# Notebook: redesigning an 84-residue minibinder against a DUF2190 family protein

Target, a DUF2190 family protein from Pseudomonadota (possibly one domain of it): MKNYLQKGESVTIVAPHAVASGGMVVSGLLAGVAGHDAEQGTPVEAHLQGCYALAKISAQAWTVGQPIYVNATSRLVTNVPVAGAILIGVSIEAAANPSPTGAVRLNGAIPAAAAT

Starting binder, the first parent: MMSEDEFMAKMKKLAEGSPKAEDVKKNAERYKADMIFLYMLMKQSGGISMEQLKDFAKSFGVSVKDMMSLKMEFAASAEADKNQ

A model of the two together, with the target as the first chain:
């Protein structure tokens, strides 16, 4: 198959910003977890599916099943939909206020609904 | 309206006087991210909710009274811009 690129559970993209392994990679509507450290402008493997403990806005408690967002500026996850934030999945564990990380099941990079 | 830099300076001053001052110093990047998020909530239409304000007060070790004072100062700054 000559048009196959890679398995879509993760994608390789040019890093839009520097990122450490386990940090969020955010580019437009694409949000994933970096598989390794990468400098801006270099290739990074972004994991789009799976359950991860992600760095979150500390000053908020979570319950199971809440929608989880990330914004491109902070690249931290939050259960509050602020302007410009991208829905990336749902919480799978409770988290205290404060707490440094929250457990998220990623929904995958689903493009906006398009067809008429 | 209060700038992000002005807000950050005021918030850092409050945190330096709190029981969590050493933790804030050791975890500067995490607290900076929380403070910037707080600024975004202060700016949004309708402002920050009382529940959210209390959550940040707990996280920073700052009294709810001091956080309310900062909220009021922010609101006054925004109102002054509208009266120009």
């Amino acid at each position: 198959m000559k048009n196959y690129l890679q398995k879509g559970e993760s994608v390789t993209i040019v890093a839009p910003h520097a990122v450490a392994s386990g940090g969020m990679v955010v580019s437009g509507l694409l949000a994933g977890v970096a598989g390794h450290d990468a400098e801006q402008g270099t290739p990074v493997e972004a994991h789009l599916q799976g359950c991860y403990a992600l760095a979150k806005i500390s000053a908020q408690a979570w319950t199971v099943g809440q929608p989880i967002y990330v914004n491109a500026t902070s690249r931290l996850v939050t259960n509050v939909p602020v302007a410009g934030a991208i829905l990336i999945g749902v919480s799978i564990e409770a988290a205290a206020n404060p707490s440094p990380t929250g457990a998220v099941r990623l929904n995958g990079a689903i493009p906006a609904a398009a067809a008429t | 309206m209060m700038s992000e830099d002005e807000f950050m300076a005021k918030m850092k001053k409050l945190a330096e006087g709190s029981p969590k001052a050493e933790d804030v110093k050791k975890n500067a990047e995490r607290y900076k991210a929380d403070m910037i998020f707080l600024y975004m909530l202060m700016k949004q239409s309708g402002g920050i909710s009382m529940e959210q304000l209390k959550d940040f007060a707990k996280s920073f070790g700052v009294s709810v009274k001091d956080m309310m004072s900062l909220k009021m100062e922010f609101a006054a700054s925004a109102e002054a811009d509208k009266n120009q």

The binder faced a patch of the target made mostly of loops: residues 56 to 60, 71 to 76, 78 to 82 and 97 to 100, with Ala55 at the end of a strand. The patch is mixed. Ile57, Leu76, Val80 and Val82 are nonpolar, while Ser58, Thr73, Thr78 and Asn97 can form hydrogen bonds.

The starting binder met it with helices 3 and 4. On helix 3, Arg30 and Asp34 both hydrogen-bonded to the target's Ser58, Phe37 lay against Ile57, Thr78 and Val82, and Met40 touched Val82. On helix 4, Phe56 and Ser59 rested on the target's Ala59, the backbone of Asp55 hydrogen-bonded to Asn97, and Lys58 reached the backbone of Asn97.

No binding was measured: the structures came from a model, and the effects on binding were predicted by scoring the interfaces it built. In each round, mutations were made in the parent, the best design so far, and a variant replaced the parent only if it was predicted to bind better.

## Round 1: aspartate 34 to histidine, phenylalanine 56 to valine

This pair of mutations was predicted to bind worse, and the parent stayed. Asp34, on helix 3, had hydrogen-bonded to Ser58 of the target through both that residue's side chain and its backbone. Phe56, on helix 4, had covered the target's Ala59. The model gave no reliable placement for either new residue. Histidine lacks aspartate's full negative charge and valine is smaller than phenylalanine, so either change may have cost contact; the round could not separate them.

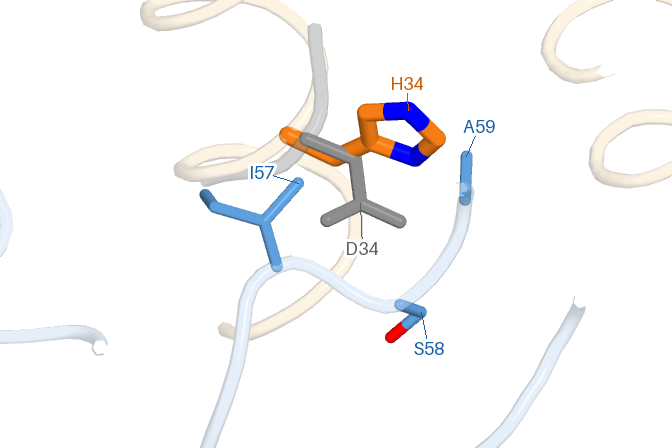
Aspartate 34 to histidine, laid onto the parent's pose, near the target's Ile57, Ser58 and Ala59; the old side chain is gray, the new one orange and the target's residues blue. Here and below, any dashes link polar atoms that lie close in one sampled model; the description keeps to bonds found in a majority of the models.

## Round 2: leucine 41 to threonine, glutamine 44 to valine

The double variant was predicted to bind worse than the parent, which was kept. Leu41, late in helix 3, had only grazed the target's Val80 and Val82, and Gln44, in the loop that follows, had lightly touched Val82. Neither replacement was placed with confidence. Threonine is smaller and more polar than leucine, which probably suits a pair of valines less well, but the share of each mutation is unknown.

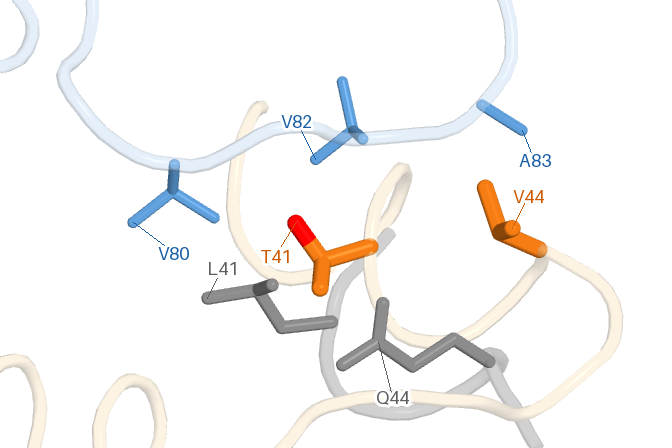
Leucine 41 to threonine and glutamine 44 to valine, near the target's Val80, Val82 and Ala83.

## Round 3: arginine 30, aspartate 55 and serine 59 to tyrosine

With three tyrosines added at once, the binder was predicted to bind worse, so the parent did not change. Arg30 had hydrogen-bonded to the target's Ser58, the backbone of Asp55 had bonded to Asn97, and Ser59 had sat against Ala59. The model found no dependable position for any of the new rings. Tyrosine is much bulkier than serine or aspartate, so crowding on helix 4 is a possible cause, though the round did not isolate it.

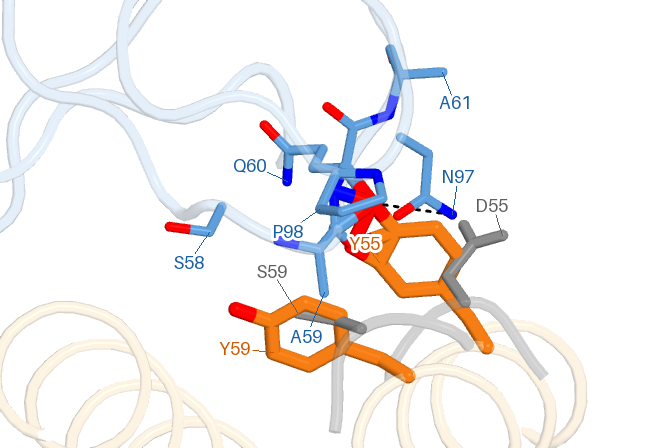
Aspartate 55 to tyrosine and serine 59 to tyrosine, near the target's Ser58, Ala59, Gln60, Ala61, Asn97 and Pro98.

## Round 4: alanine 33 to glutamine, phenylalanine 37 to tyrosine

This variant was predicted to bind better and became the new parent. Ala33 had only brushed the target's Ile57 and Leu76; Gln33 lay firmly against Leu76. Tyr37 kept all of phenylalanine's contacts with Ile57, Thr78 and Val82, and its side chain added hydrogen bonds to the backbone of Val80 and Val82. Nearby, Met40 gained contact with Thr73, Leu41 with Val80, and Gln44 hydrogen-bonded to the backbone of Ala83. Tyrosine keeps an aromatic ring while adding a polar group, which probably helped, but the credit is shared with Gln33.

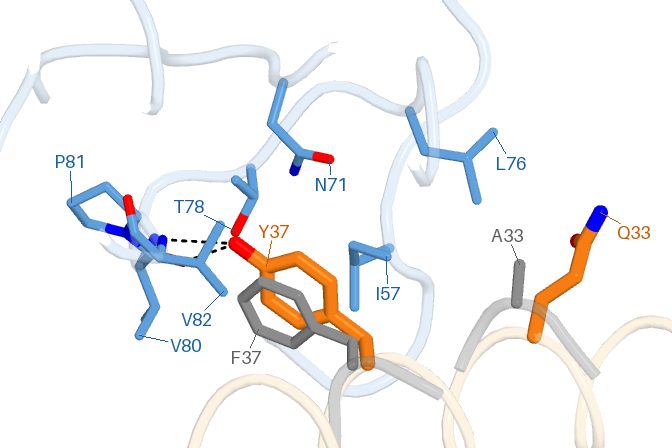
Phenylalanine 37 to tyrosine and alanine 33 to glutamine, near the target's Ile57, Asn71, Leu76, Thr78, Val80, Pro81 and Val82.

## Round 5: aspartate 34 to isoleucine, lysine 58 to glutamine

Here the variant was predicted to bind far worse, and the parent from round 4 was retained. In that parent Asp34 hydrogen-bonded to Ser58 and to the backbone of Ser58 and Ala59 on the target, while Lys58 made only slight contact with Asn97. Neither new side chain had a pose to trust. Isoleucine's side chain cannot form hydrogen bonds, so losing those of Asp34 is a likely cause, although the lysine mutation was made alongside it.

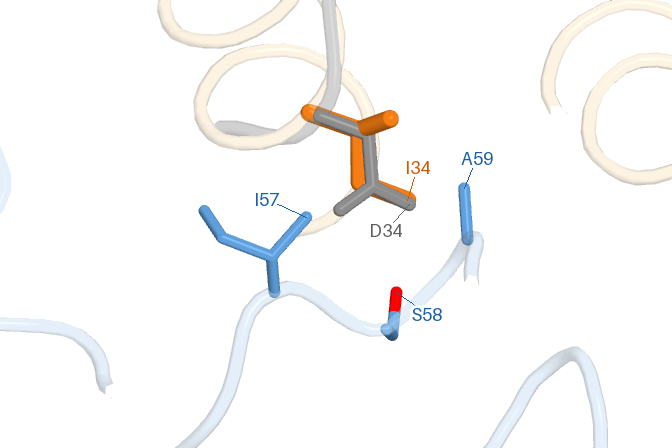
Aspartate 34 to isoleucine, laid onto the parent's pose, near the target's Ile57, Ser58 and Ala59.

## Round 6: tyrosine 37 to glutamine

Changed alone, this residue took the design to a prediction of far worse binding, and the parent stood. Tyr37 had rested on the target's Ile57, Thr78 and Val82 while bonding to the backbone of Val80 and Val82. Gln37 could not be placed reliably. Glutamine is polar but has no aromatic ring, which suggests that hydrogen-bonding ability by itself was not enough here.

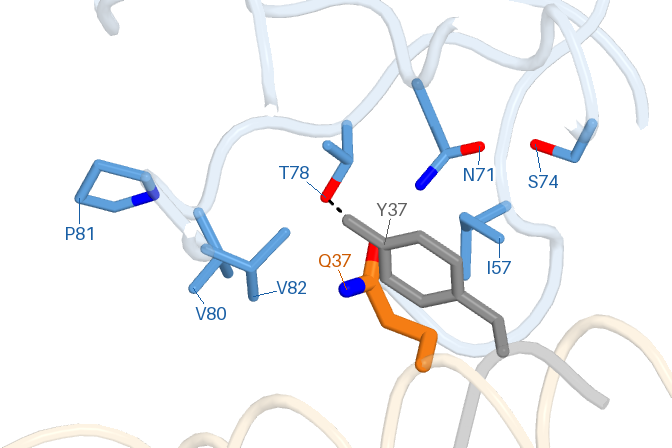
Tyrosine 37 to glutamine, near the target's Ile57, Asn71, Ser74, Thr78, Val80, Pro81 and Val82.

## Round 7: aspartate 34 to glutamate

The single mutation was predicted to bind better, and Glu34 was carried forward. It kept the hydrogen bonds to the side chain and backbone of the target's Ser58, gave up the contacts with Ala59, and gained contact with Leu76. Arg30 shifted as well, leaving Ser58 to bond to the backbone of Lys56 and Pro100 and to lie against Leu76. Tyr37 lost its bond to the backbone of Val82. Glutamate has the same negative charge on a longer side chain, which may be why it could hold Ser58 and also touch Leu76.

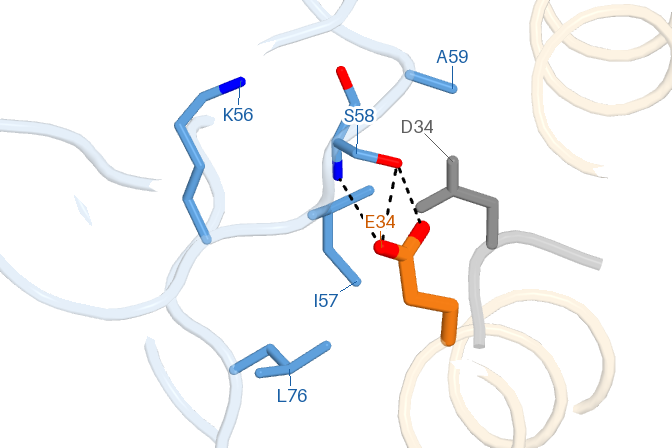
Aspartate 34 to glutamate, near the target's Lys56, Ile57, Ser58, Ala59 and Leu76.

## Round 8: isoleucine 36 to leucine, methionine 40 to glutamate, aspartate 55 to serine

Together these three were predicted to bind better, and the variant became the parent. The contacts do not explain why. Leu36 touched the target's Thr73 and Ser74 more lightly than Ile36 had, and Glu40 kept Val82 but lost Asn71. Ser55 held on to what Asp55 had, contact with Ala59 and a hydrogen bond to Asn97. No one mutation can be given the credit.

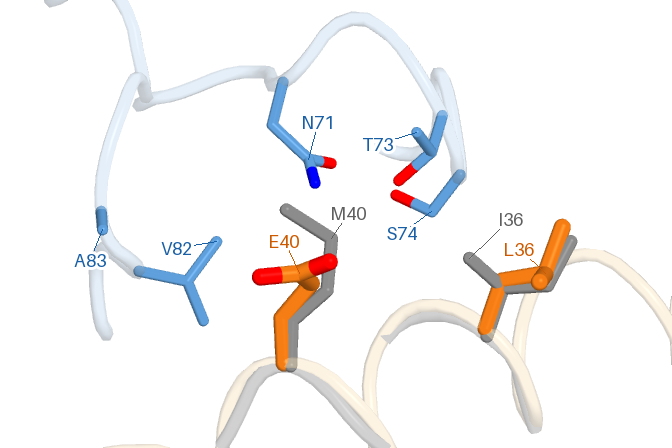
Methionine 40 to glutamate and isoleucine 36 to leucine, near the target's Asn71, Thr73, Ser74, Val82 and Ala83.

## Round 9: arginine 30 to glutamine, glutamine 44 to methionine

The prediction was for far worse binding, and the parent was unchanged. Arg30 had hydrogen-bonded to the backbone of the target's Lys56 and Pro100 and lain against Leu76 and Pro100; Gln30 kept only a faint touch on Leu76. Met44 still covered Val82, as Gln44 had. The loss at position 30 is the more visible one, perhaps because glutamine is shorter than arginine, but the two mutations were not tested apart.

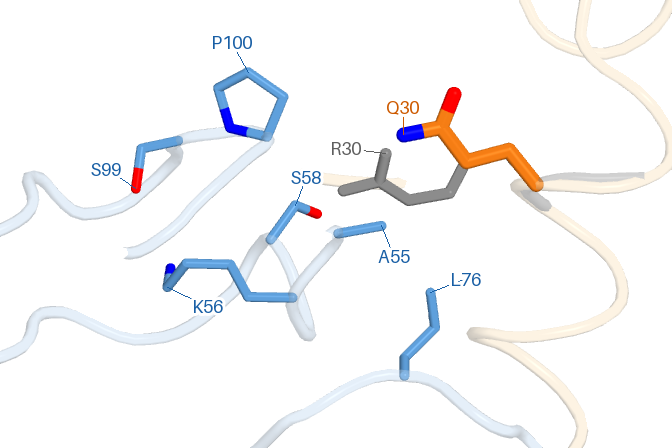
Arginine 30 to glutamine, near the target's Ala55, Lys56, Ser58, Leu76, Ser99 and Pro100.

## Round 10: methionine 8 to isoleucine, alanine 15 to leucine

Both mutations lay on helix 1, away from the target, and the pair was predicted to bind better, giving a new parent. Neither position had a steady contact with the target before or after. Small gains appeared elsewhere: Glu34 touched Ile57, Leu36 regained Ser74, and Lys58 met Pro98. Any effect must be indirect; the added nonpolar bulk of Leu15 may have steadied the binder itself, but the contacts cannot show this.

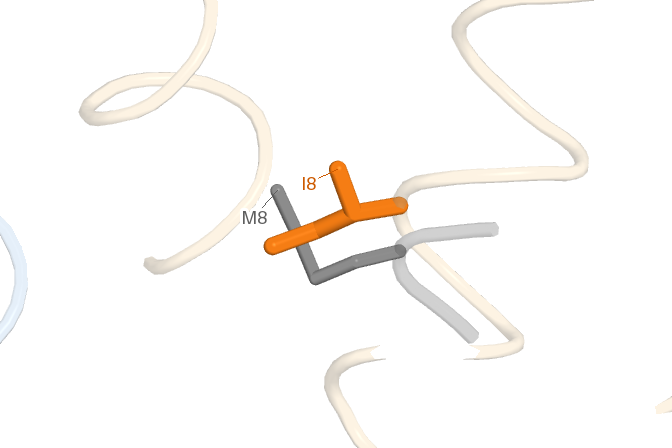
Methionine 8 to isoleucine, with no target residue close enough to be drawn.

## Round 11: tyrosine 37 to histidine

Histidine was predicted to make the design bind far worse, so Tyr37 remained in the parent. By this point Tyr37 hydrogen-bonded to the target's Thr78 and to the backbone of Val80. His37 still lay against Ile57, Thr78 and Val82 but made neither bond, and Leu36 lost its contact with Ser74. Histidine is aromatic too, so the ring alone seems not to have been sufficient; the missing hydrogen bonds are a plausible reason.

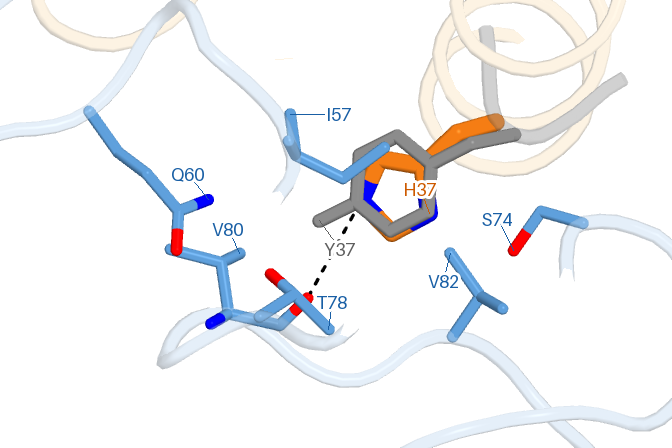
Tyrosine 37 to histidine, near the target's Ile57, Gln60, Ser74, Thr78, Val80 and Val82.

## Round 12: lysine 58 to tyrosine

The variant was predicted to bind about as well as the parent, and Lys58 was kept. On helix 4, both the lysine and the tyrosine rested on the target's Pro98, and with tyrosine in place the neighbouring Ser59 of the binder reached Pro98 too. That extra contact brought no predicted gain. The positive charge does not appear to be essential at this position.

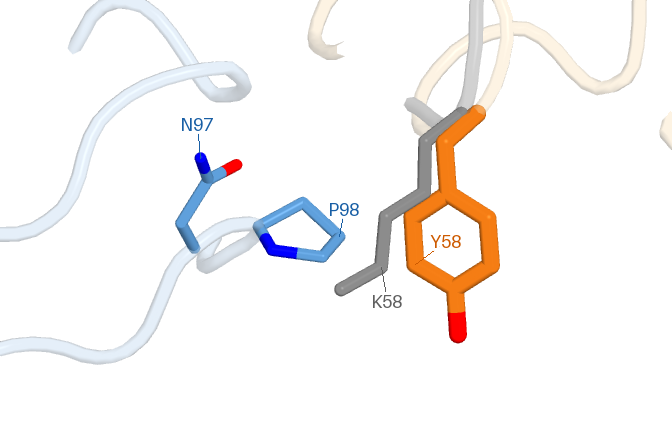
Lysine 58 to tyrosine, near the target's Asn97 and Pro98.

## Round 13: tyrosine 37 to methionine, phenylalanine 56 to valine

This combination was predicted to bind far worse, leaving the parent in place. Tyr37 had its contacts with Ile57, Thr78 and Val82 and its bonds to Thr78 and the backbone of Val80; Phe56 had lain across the target's Ile57 and Ala59. The model was unsure where either replacement sat. Methionine is nonpolar and has no aromatic ring, so it probably could not stand in for tyrosine, though the smaller valine may also have contributed.

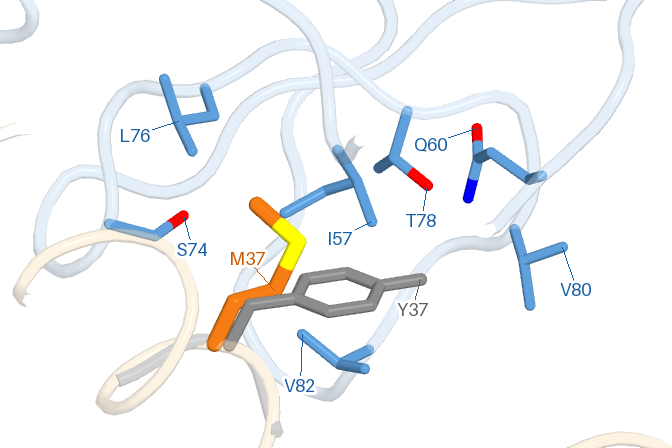
Tyrosine 37 to methionine, laid onto the parent's pose, near the target's Ile57, Gln60, Ser74, Leu76, Thr78, Val80 and Val82.

## Round 14: arginine 30 to tyrosine

Made alone, this mutation was predicted to bind better, and Tyr30 entered the parent. The side chain kept a hydrogen bond to the backbone of the target's Lys56 and its contact with Leu76, gave up Pro100, and gained Ala55. The backbone of Gln33 also bonded to Ser74. An aromatic ring with a polar group probably suits this mix of nonpolar surface and exposed backbone. The same mutation had been part of the weaker trio in round 3, but that was in an earlier parent and beside two other tyrosines.

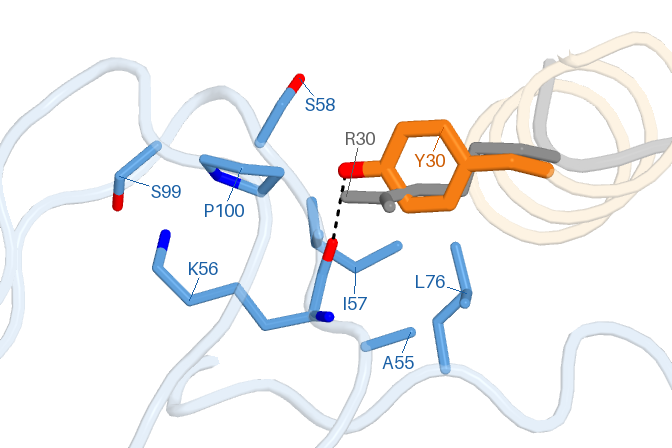
Arginine 30 to tyrosine, near the target's Ala55, Lys56, Ile57, Ser58, Leu76, Ser99 and Pro100.

## Round 15: glutamate 34 to leucine

Leucine at position 34 was predicted to bind far worse, and Glu34 stayed. The glutamate had hydrogen-bonded to the side chain and backbone of the target's Ser58 while touching Leu76. Leu34 had no trustworthy pose. Leucine is nonpolar and cannot replace those bonds with its side chain, which is the likeliest reason for the drop.

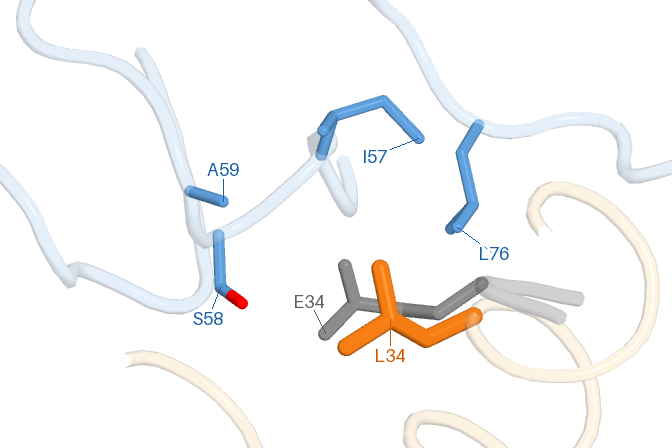
Glutamate 34 to leucine, near the target's Ile57, Ser58, Ala59 and Leu76.

## Round 16: tyrosine 30 to isoleucine, glutamine 33 to phenylalanine, glutamate 34 to methionine

The triple variant was predicted to bind far worse, and the parent was not replaced. Tyr30 had bonded to the backbone of Lys56, Gln33 to Ser74 through both its side chain and its backbone, and Glu34 to Ser58. None of the new residues was placed with confidence. All three are nonpolar, so the loss of side-chain hydrogen bonds probably mattered, but the round does not say which loss weighed most.

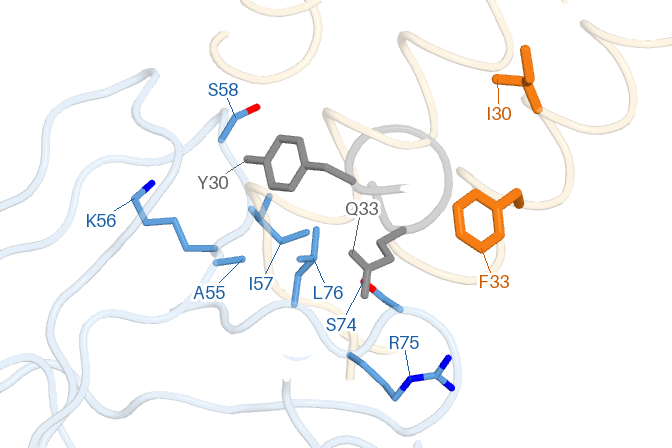
Tyrosine 30 to isoleucine and glutamine 33 to phenylalanine, laid onto the parent's pose, near the target's Ala55, Lys56, Ile57, Ser58, Ser74, Arg75 and Leu76.

## The best design

The parent from round 14 finished as the best design, predicted to bind far better than the starting binder: MMSEDEFIAKMKKLLEGSPKAEDVKKNAEYYKQEMLYLYELMKQSGGISMEQLKSFAKSFGVSVKDMMSLKMEFAASAEADKNQ

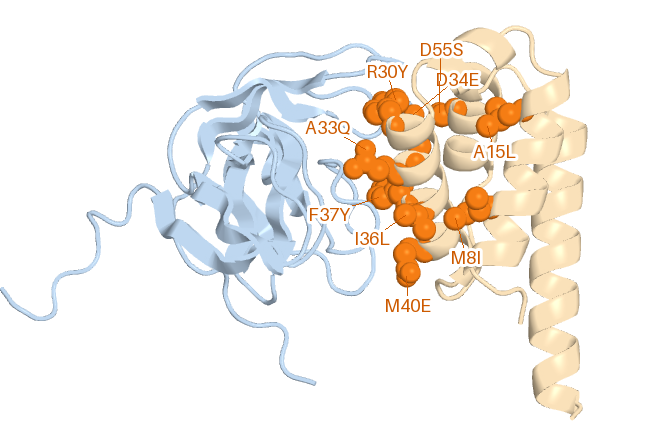
The whole final complex, with the target in pale blue, the binder in pale orange, and the side chains that differ from the start as orange spheres.

## What this target wants from a binder

The predictions favor a helix 3 that pairs nonpolar surface with well-placed polar groups. Position 34 wants an acid facing the target's Ser58. Glutamate was favored over aspartate, leucine alone was strongly disfavored, and histidine, isoleucine and methionine all appeared in weaker combinations.

Position 37 wants tyrosine, which lies against Ile57, Thr78 and Val82 and also forms hydrogen bonds. Glutamine and histidine each failed to replace it when tested alone, so a polar group without the ring, or a ring without those bonds, is best avoided.

Position 30 favors tyrosine, touching Ala55 and Leu76 and bonding to the backbone of Lys56. Arginine was workable, while glutamine and isoleucine appeared only in poorer combinations. Glutamine at 33 is a reasonable choice for Leu76 and Ser74, though it was never tested alone.

The evidence is thinner elsewhere. Leu36, Glu40 and Ser55 arrived together, as did Ile8 and Leu15 away from the interface, so their separate worth is unknown. On helix 4, Phe56 is prudent to keep over Ala59 and Ile57, since valine there featured only in weaker pairs, and a large residue at 55 or 59 carries some risk. Position 58, near Pro98, accepted lysine or tyrosine equally. Above all, the predictions advise against trading the hydrogen-bonding side chains of helix 3 for purely nonpolar ones.